Nanobody mutations against an archaeal DUF167 protein

The target is a DUF167 domain-containing protein from a Candidatus Helarchaeota archaeon, and the sequence used may be one domain of it. The site spans a helix, neighbouring strands and the end of the chain, mixing hydrophobic side chains with polar and charged ones.

Target sequence: MTVIVKPRSKQVFITQVDPTTYEIAIKSKPEKGKANKEIIEELAKFFKTKKSQITILKGHKSRQKIIQIEDF

Starting binder, a nanobody (VHH) of 118 residues: QVQLVESGGGLVRPGGSLRLSCAASGSTFNPLLMGWYRQAPGKQRELVARILGDGRAGYADSVKGRFTISRDNAKNAVYLQMNSLKPEDTAVYYCNAVTGRVSGGDYWGQGTQVTVSS

Structure prediction before any mutation:
């Protein structure tokens, strides 16, 4: 899936913008690793899966990320 | 407000089939994730199957190859086709939907009983 990140949000939410693309608002600043950690935590919460099943494949330093959510 | 209503439960013999349905009533509703959970007496509620908006589905190991989840986004409905039913599948089955809004959280149905018995 493609995830477009909006950092420094007052609220955390996720919107599906097309079948394979999501926009996620997070509270973290775009600091090294903090935003990526919050993204993984919130994706796990919203998609009801484990953090270990969520992998940022590309775009670790970009607002546009390629993320894999493994089966189940 | 959104309400999830399950149907299709009942009593069936081992090896039989049932199809569960869950529909959202109310206004427009576009969940990130829909799914089925089940709870047997004395056990914790467990995930059975889940389906994303793009149709990707995931299953508990205990039901893989026997159960199929599907989703109709136009109707905001989710279905569970249960084949080759076993006595250990006996449980209350709950529909679940996740919106992606902090204040919205999850929606849960009231549950439908599935009993697999000779």
């Amino acid at each position: 899936m493609t995830v477009i990140v909006k950092p420094r949000s007052k609220q955390v939410f996720i919107t599906q913008v097309d079948p394979t693309t999501y926009e996620i608002a997070i509270k973290s600043k775009p600091e090294k690793g903090k935003a990526n950690k919050e993204i993984i935590e919130e994706l796990a919460k919203f998609f009801k899966t484990k953090k270990s099943q969520i992998t940022i494949l590309k775009g670790h330093k970009s607002r546009q990320k390629i993320i894999q959510i493994e089966d189940f | 407000q959104v309400q999830l209503v399950e149907s299709g439960g009942g009593l069936v013999r081992p090896g039989g089939s049932l199809r569960l349905s869950c529909a959202a009533s109310g206004s427009t509703f576009n969940p990130l994730l829909m799914g089925w959970y089940r709870q047997a007496p004395g056990k914790q509620r467990e995930l059975v199957a889940r389906i994303l908006g793009d149709g990707r589905a995931g299953y508990a190991d205990s039901v893989k190859g026997r159960f199929t989840i599907s989703r109709d986004n136009a109707k905001n409905a989710v279905y569970l086709q249960m084949n080759s039913l076993k006595p250990e599948d006996t449980a209350v089955y709950y529909c679940n939907a996740v919106t992606g809004r902090v204040s919205g959280g999850d929606y849960w149905g009231q549950g439908t009983q599935v009993t697999v018995s000779s």

All structures and binding effects here are predictions from assessing computer-built interfaces, not measurements. Numbering runs sequentially along each chain rather than by an antibody scheme.

At the start, the binder's CDR1 loop lies against target I14, Y22, F47 and K48. CDR2 reaches target P19, F47 and the chain end, while CDR3 meets target V12 to I14, F46 and K48. Each step mutates the template, meaning the best binder so far, and its mutations carry forward only if predicted binding becomes stronger.

Step 1. What does R50→L/R101→K do, given that R50 in CDR2 rests on target F72 and R101 in CDR3 on target F13? Prediction: Binding is expected to be much weaker. The variant cannot be placed reliably, so its contacts are unknown. Position 50 may need a polar tip, which leucine lacks, but either mutation could be responsible.

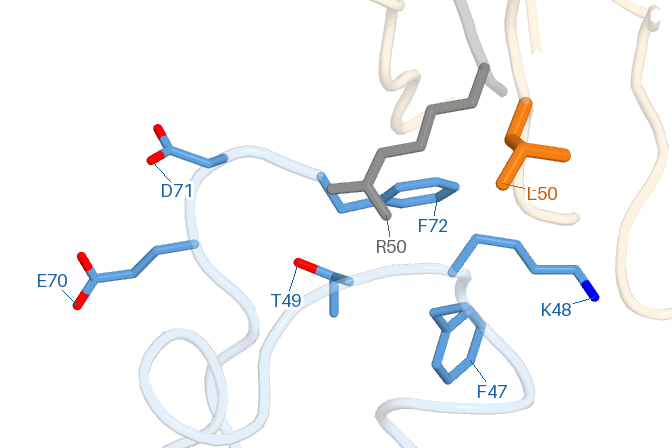
R50→L near target F47, K48 and F72, with the old side chain gray, the new one orange and target residues blue. In every panel, a dashed line is a polar contact in that particular model; the text counts only contacts that most of the models share.

Step 2. L32 in CDR1 nestles against target I14, Y22 and F47, and G58 in CDR2 grazes target F72. How does L32→S/G58→L fare? Prediction: Computed binding is weaker, and no dependable arrangement emerges. Small, polar serine probably covers the hydrophobic patch poorly, although added bulk at 58 may also matter.

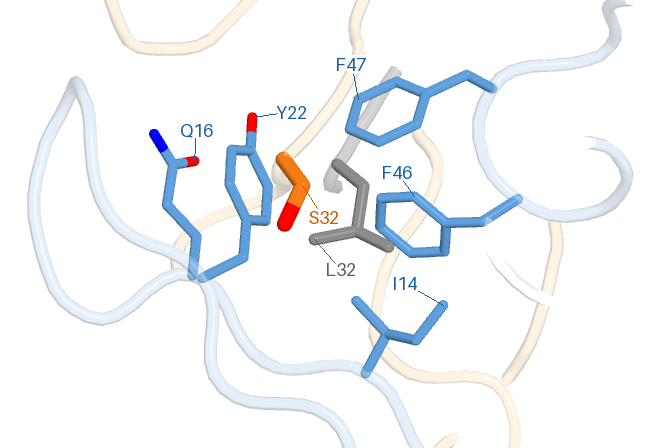
L32→S beside target I14, Y22 and F47.

Step 3. What follows from L33→I/V98→I, where L33 in CDR1 contacts target F47 and K48, and V98 in CDR3 contacts target F46 and K48? Prediction: Modelled binding is far weaker, with the binder's position uncertain. Both residues stay hydrophobic, which suggests that shape matters at one or both sites.

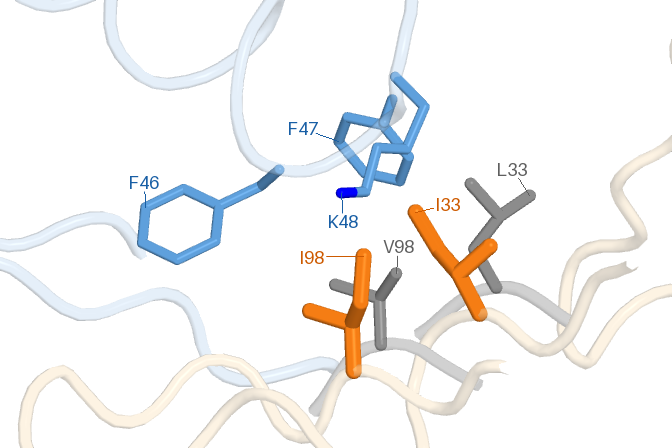
L33→I/V98→I with target F46, F47 and K48.

Step 4. With R50 still on target F72 and R101 on target F13, what comes of R50→K/R101→L? Prediction: Binding is predicted to be stronger, and both mutations enter the template. K50 keeps the contact with target F72 and hydrogen-bonds to the backbone of target F47 and K48, while L101 only brushes target V12, F13 and F46. Lysine's amino group suits backbone carbonyls and may explain the gain, though its effect is not isolated.

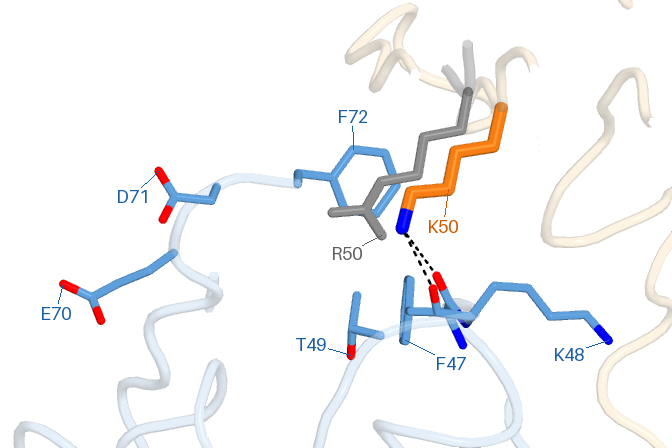
R50→K among target F47, K48, D71 and F72.

Step 5. K50 now bonds to the backbone of target F47 and K48, R56 in CDR2 bonds to that of target I69, and both touch target F72. What happens with K50→R/R56→L? Prediction: The result is much weaker predicted binding, without a trustworthy model of the complex. Leucine cannot make the side-chain hydrogen bonds of R56, and arginine may fit less well at 50.

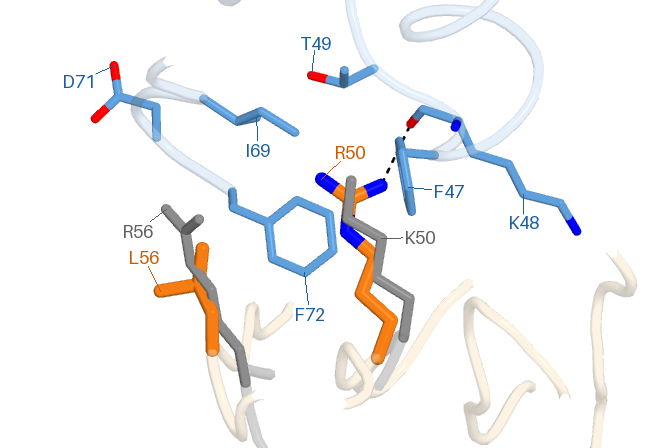
K50→R/R56→L near target F47, K48, I69 and F72.

Step 6. How does L32→P/Y59→I compare, when L32 covers target I14, Y22, F46 and F47, and Y59 in CDR2 skims target F72? Prediction: Computed binding weakens. P32 meets only target Q16 and F46, I59 has no lasting contact, and binder V102 leaves target V12. Proline probably fills less of the patch and may reshape the loop.

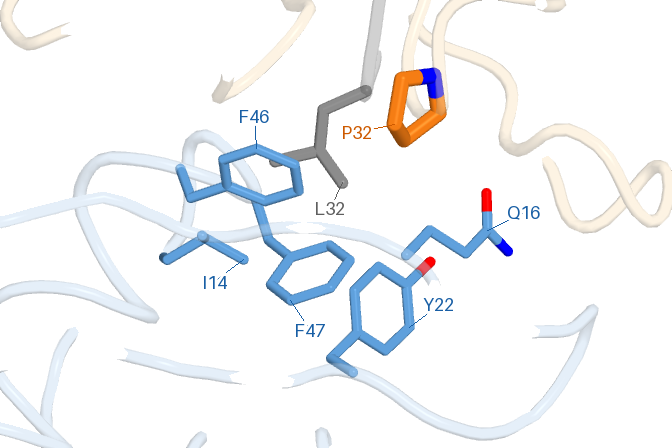
L32→P with target I14, Q16, Y22, F46 and F47.

Step 7. G58 lightly touches target F72, and G100 in CDR3 shares a backbone hydrogen bond with target I14. What is the effect of G58→R/G100→N? Prediction: Binding comes out weaker in the model. R58 lies on target D71 and F72 and bonds to the D71 backbone, while N100 keeps the backbone bond and leans on target I14. Binder Y37 reaches target K48, K50 forms a salt bridge with target D71, and D54 bonds to target Q16, but L32 loses target Y22. These mostly added contacts do not explain the result; glycine's flexibility may matter.

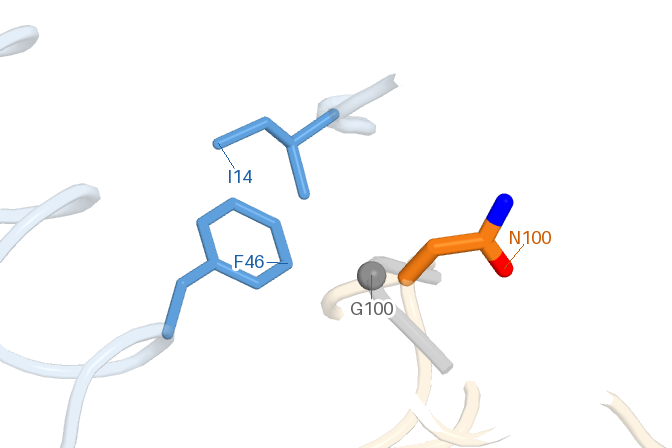
G100→N next to target I14 and F46.

Step 8. What about K50→R/D54→E, with K50 holding target F72 and the backbone of target F47 and K48, and D54 in CDR2 resting on target P19? Prediction: Weaker binding is expected. R50 keeps the same partners, E54 adds a hydrogen bond to target Y22, and binder V98 gains target K48. The contacts offer no clear cause, though arginine's broader tip may fit less comfortably.

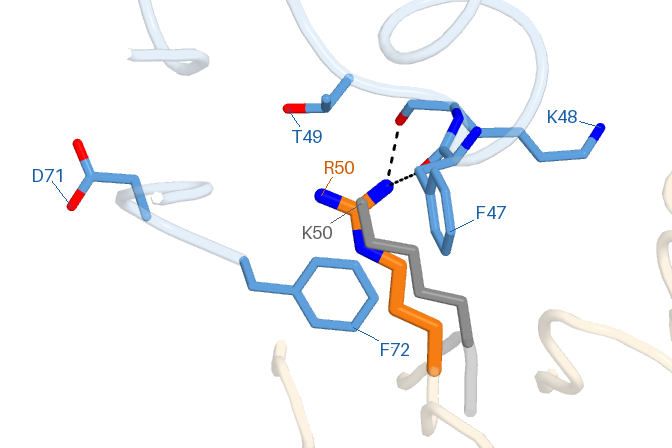
K50→R beside target F47, K48 and F72.

Step 9. G53 in CDR2 has no consistent partner, whereas R56 bonds to the backbone of target I69 and touches target F72. Where does G53→N/R56→F lead? Prediction: Modelled binding is weaker. N53 hydrogen-bonds to target Q16, and F56 stays on target F72 without the backbone bond. That loss, or reduced flexibility at 53, may outweigh the new contact.

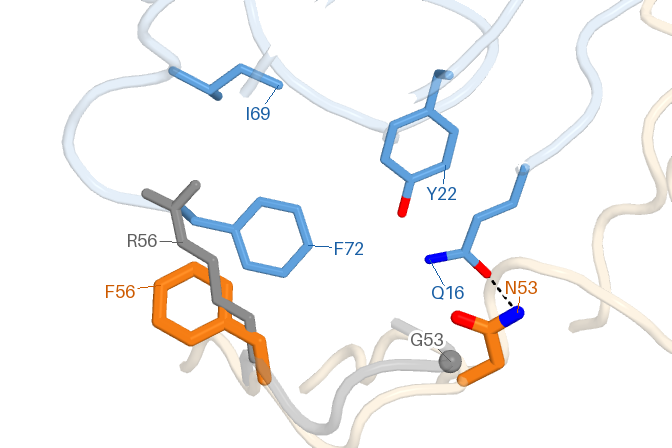
G53→N/R56→F with target Q16, I69 and F72.

Step 10. What does L32→W/V98→S bring, where L32 sits on target I14, Y22, F46 and F47, and V98 on target F46? Prediction: It weakens predicted binding. W32 merely grazes target Q16, and S98 hardly reaches target K48. Tryptophan may be too large for the leucine's place, and serine too small and polar to cover an aromatic ring.

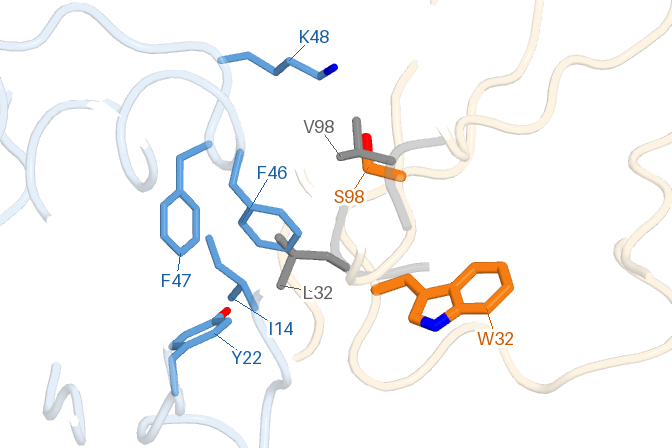
L32→W/V98→S near target I14, Y22, F46, F47 and K48.

Step 11. L33 lies against target F47 and K48, while K50 bonds to their backbone and touches target F72. How does the binder respond to L33→T/K50→Q? Prediction: Computed binding is much weaker, and the model settles on no reliable placement. Threonine offers less hydrophobic surface and glutamine has no charge, so both may loosen the hold on the same stretch of target.

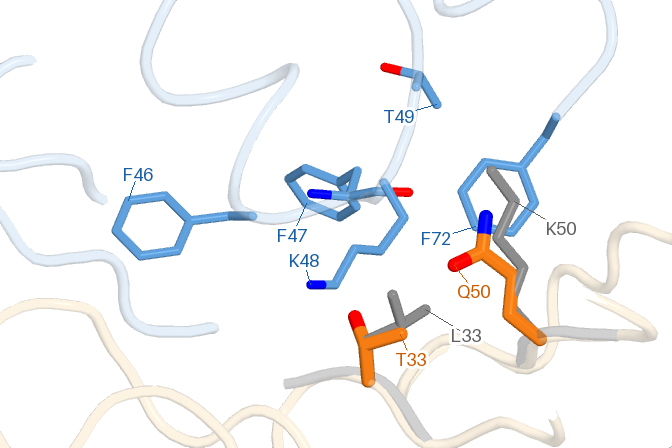
L33→T/K50→Q, laid onto the template's pose, with target F47, K48 and F72.

Step 12. What results from V98→D/L101→V, given that V98 rests on target F46 and L101 brushes target V12, F13 and F46? Prediction: Binding is predicted to weaken. D98 stays on target F46 and forms a salt bridge with target K48, V101 skims target F13, and binder L32 loses target Y22. The bridge may not repay the cost of drawing a carboxylate out of water beside an aromatic ring.

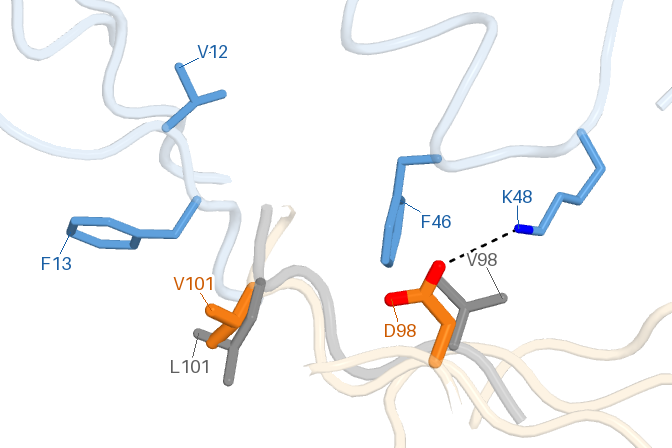
V98→D/L101→V with target V12, F13, F46 and K48.

Step 13. L33 contacts target F47 and K48, and G53 has no regular contact. How does L33→F/G53→N turn out? Prediction: Far weaker binding is expected, with no dependable structure to inspect. Since N53 allows a defined complex in step 9, suspicion falls on the bulky ring at 33.

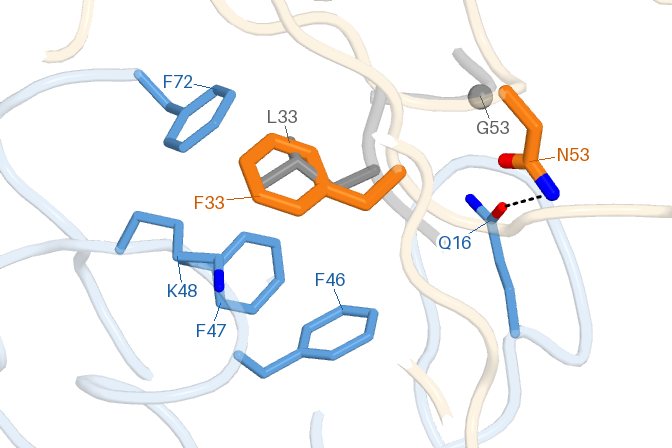
L33→F/G53→N near target Q16, F47 and K48.

Step 14. What happens under L32→V/G100→F, with L32 on target I14, Y22, F46 and F47, and G100 paired with the backbone of target I14? Prediction: Modelled binding becomes much weaker. V32 retains only target F46, F100 lies on target T15 and Q16 without the backbone bond, and binder V102 loses target V12. Valine is probably too short, and phenylalanine may push CDR3 out of line with the target strand.

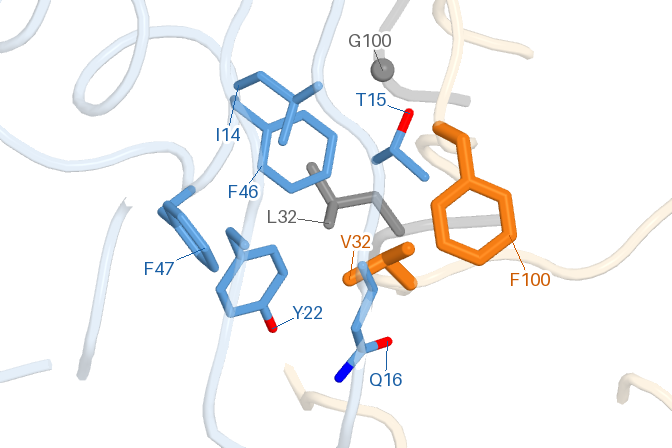
L32→V/G100→F among target I14, T15, Q16 and F46.

Step 15. N30 in CDR1 makes no lasting contact, and L52 in CDR2 rests on target F47 and F72. What does N30→R/L52→R do? Prediction: Computed binding is stronger, so the template takes both mutations. R30 still has no steady partner, R52 keeps both aromatic contacts, and binder K50 now touches target D71 and forms a salt bridge with it. Arginine's long stem can stand in for leucine, and its charge may suit the target's acidic chain end, although R30 could also contribute.

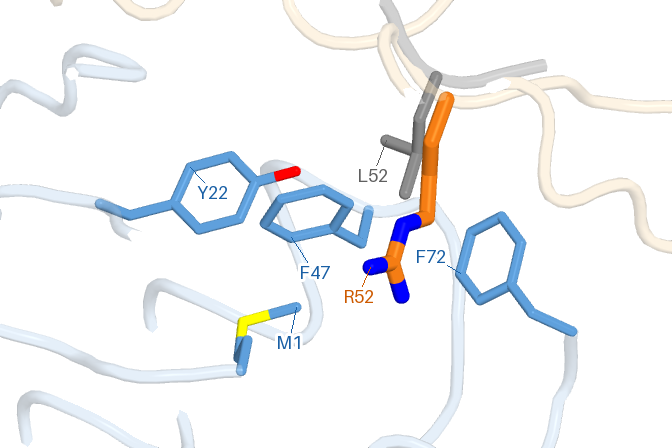
L52→R with target M1, Y22, F47 and F72.

Step 16. K50 now engages target D71 as well as F72 and the backbone of F47 and K48, while L101 grazes target F13. How does K50→R/L101→I fare? Prediction: This pair gives much weaker predicted binding. R50 loses target D71 but keeps its other partners, I101 brushes target F46, and binder N96 gains a hydrogen bond to target K48. The missing salt bridge is a plausible cause.

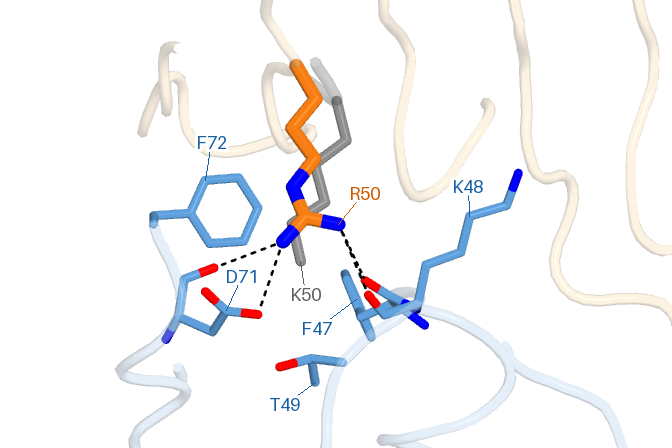
K50→R near target F47, K48, D71 and F72.

Step 17. What comes of L32→R/L101→V, when L32 contacts target I14, Y22 and F46, and L101 just reaches target F13? Prediction: Binding is expected to be far weaker, and the variant's placement is unresolved. V101 permits a defined complex in step 12, so a charge in the hydrophobic patch at 32 is the likelier problem.

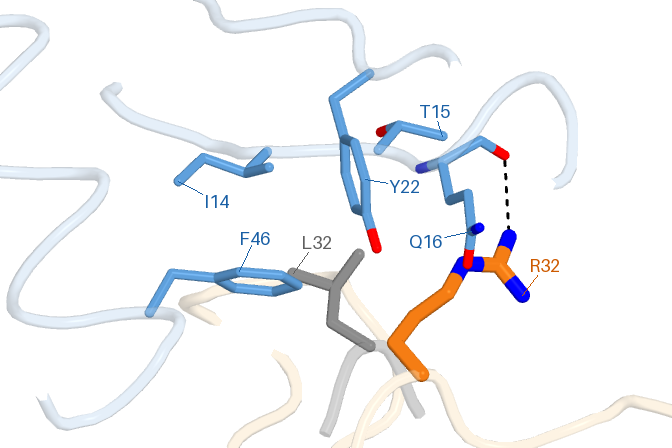
L32→R beside target I14, Y22 and F46.

Step 18. With L32 on target I14, Y22 and F46, and R52 on target F47 and F72, what is the effect of L32→M/R52→L? Prediction: The model gives weaker binding. M32 trades target Y22 for F47, and L52 keeps both aromatic partners. Binder R56 regains its bond to the backbone of target I69, but K50 parts from target D71. This mirrors step 15 and suggests that R52 supports the salt bridge, though methionine may share the blame.

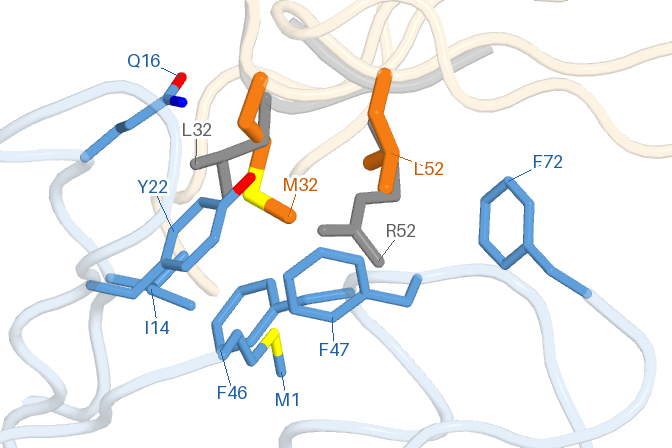
L32→M/R52→L with target I14, Y22, F46, F47 and F72.

Step 19. D54 lightly touches target Q16 and P19, and V102 in CDR3 skims target V12. What follows from D54→E/V102→F? Prediction: Modelled binding grows stronger, and both mutations are kept. E54 hydrogen-bonds to target Q16 and Y22 and rests on target P19. F102 brushes target V12, F13 and F46, and binder V98 gains target K48. Glutamate's extra reach probably helps, but E54 also appears beside R50 in step 8, where predicted binding weakens, so it cannot take sole credit.

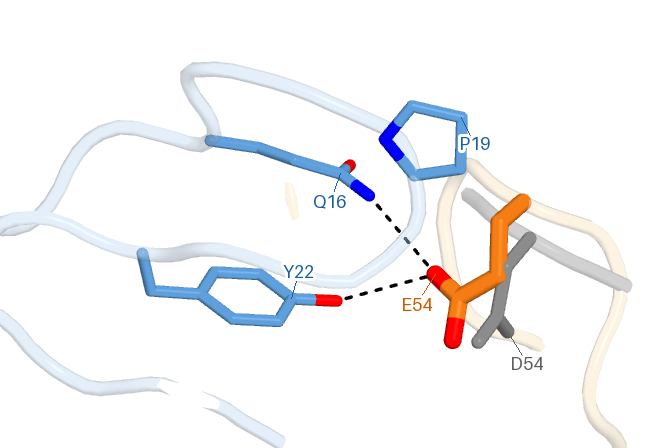
D54→E with target Q16, P19 and Y22.

The best design overall carries N30→R/R50→K/L52→R/D54→E/R101→L/V102→F, from steps 4, 15 and 19. Its predicted binding is much stronger than that of the starting nanobody, and its interface is modelled with confidence.

Final sequence: QVQLVESGGGLVRPGGSLRLSCAASGSTFRPLLMGWYRQAPGKQRELVAKIRGEGRAGYADSVKGRFTISRDNAKNAVYLQMNSLKPEDTAVYYCNAVTGLFSGGDYWGQGTQVTVSS

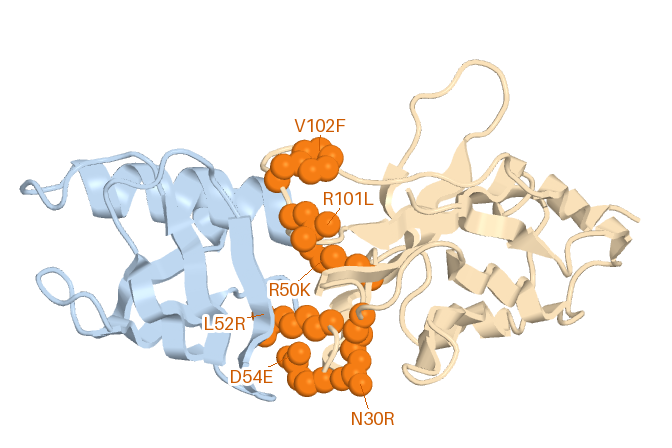
The whole final complex, with the target pale blue, the binder pale orange and side chains that differ from the start as orange spheres.

What does this target want from a binder? Because the mutations come in pairs, preferences at single positions are inferences. The predictions favor medium-sized hydrophobic side chains at the centre: L32 on target I14, Y22, F46 and F47, L33 on target F47, K48 and F72, and V98 on target F46 and K48.

In CDR2 they favor long side chains with charged tips. K50 bonds to the backbone of target F47 and K48 and pairs with target D71, R52 lies on target F47 and F72, R56 also covers target F72, and E54 reaches target Q16 and Y22. In CDR3, the favored design pairs the backbones of G100 and S103 with those of target I14 and V12, respectively. S103 also bonds to target E42, and D106 forms a salt bridge with target K48. Binder L101 and F102 make only light contact, and R30 has no steady partner.

The predictions argue against changing the size, shape or polarity of binder residues 32, 33 and 98, replacing K50 even with arginine, making 56 hydrophobic, or adding side chains to G53, G58 and G100. Extra hydrogen bonds and salt bridges do not by themselves ensure stronger predicted binding, so the favored course is to keep the hydrophobic centre intact and adjust the residues around it.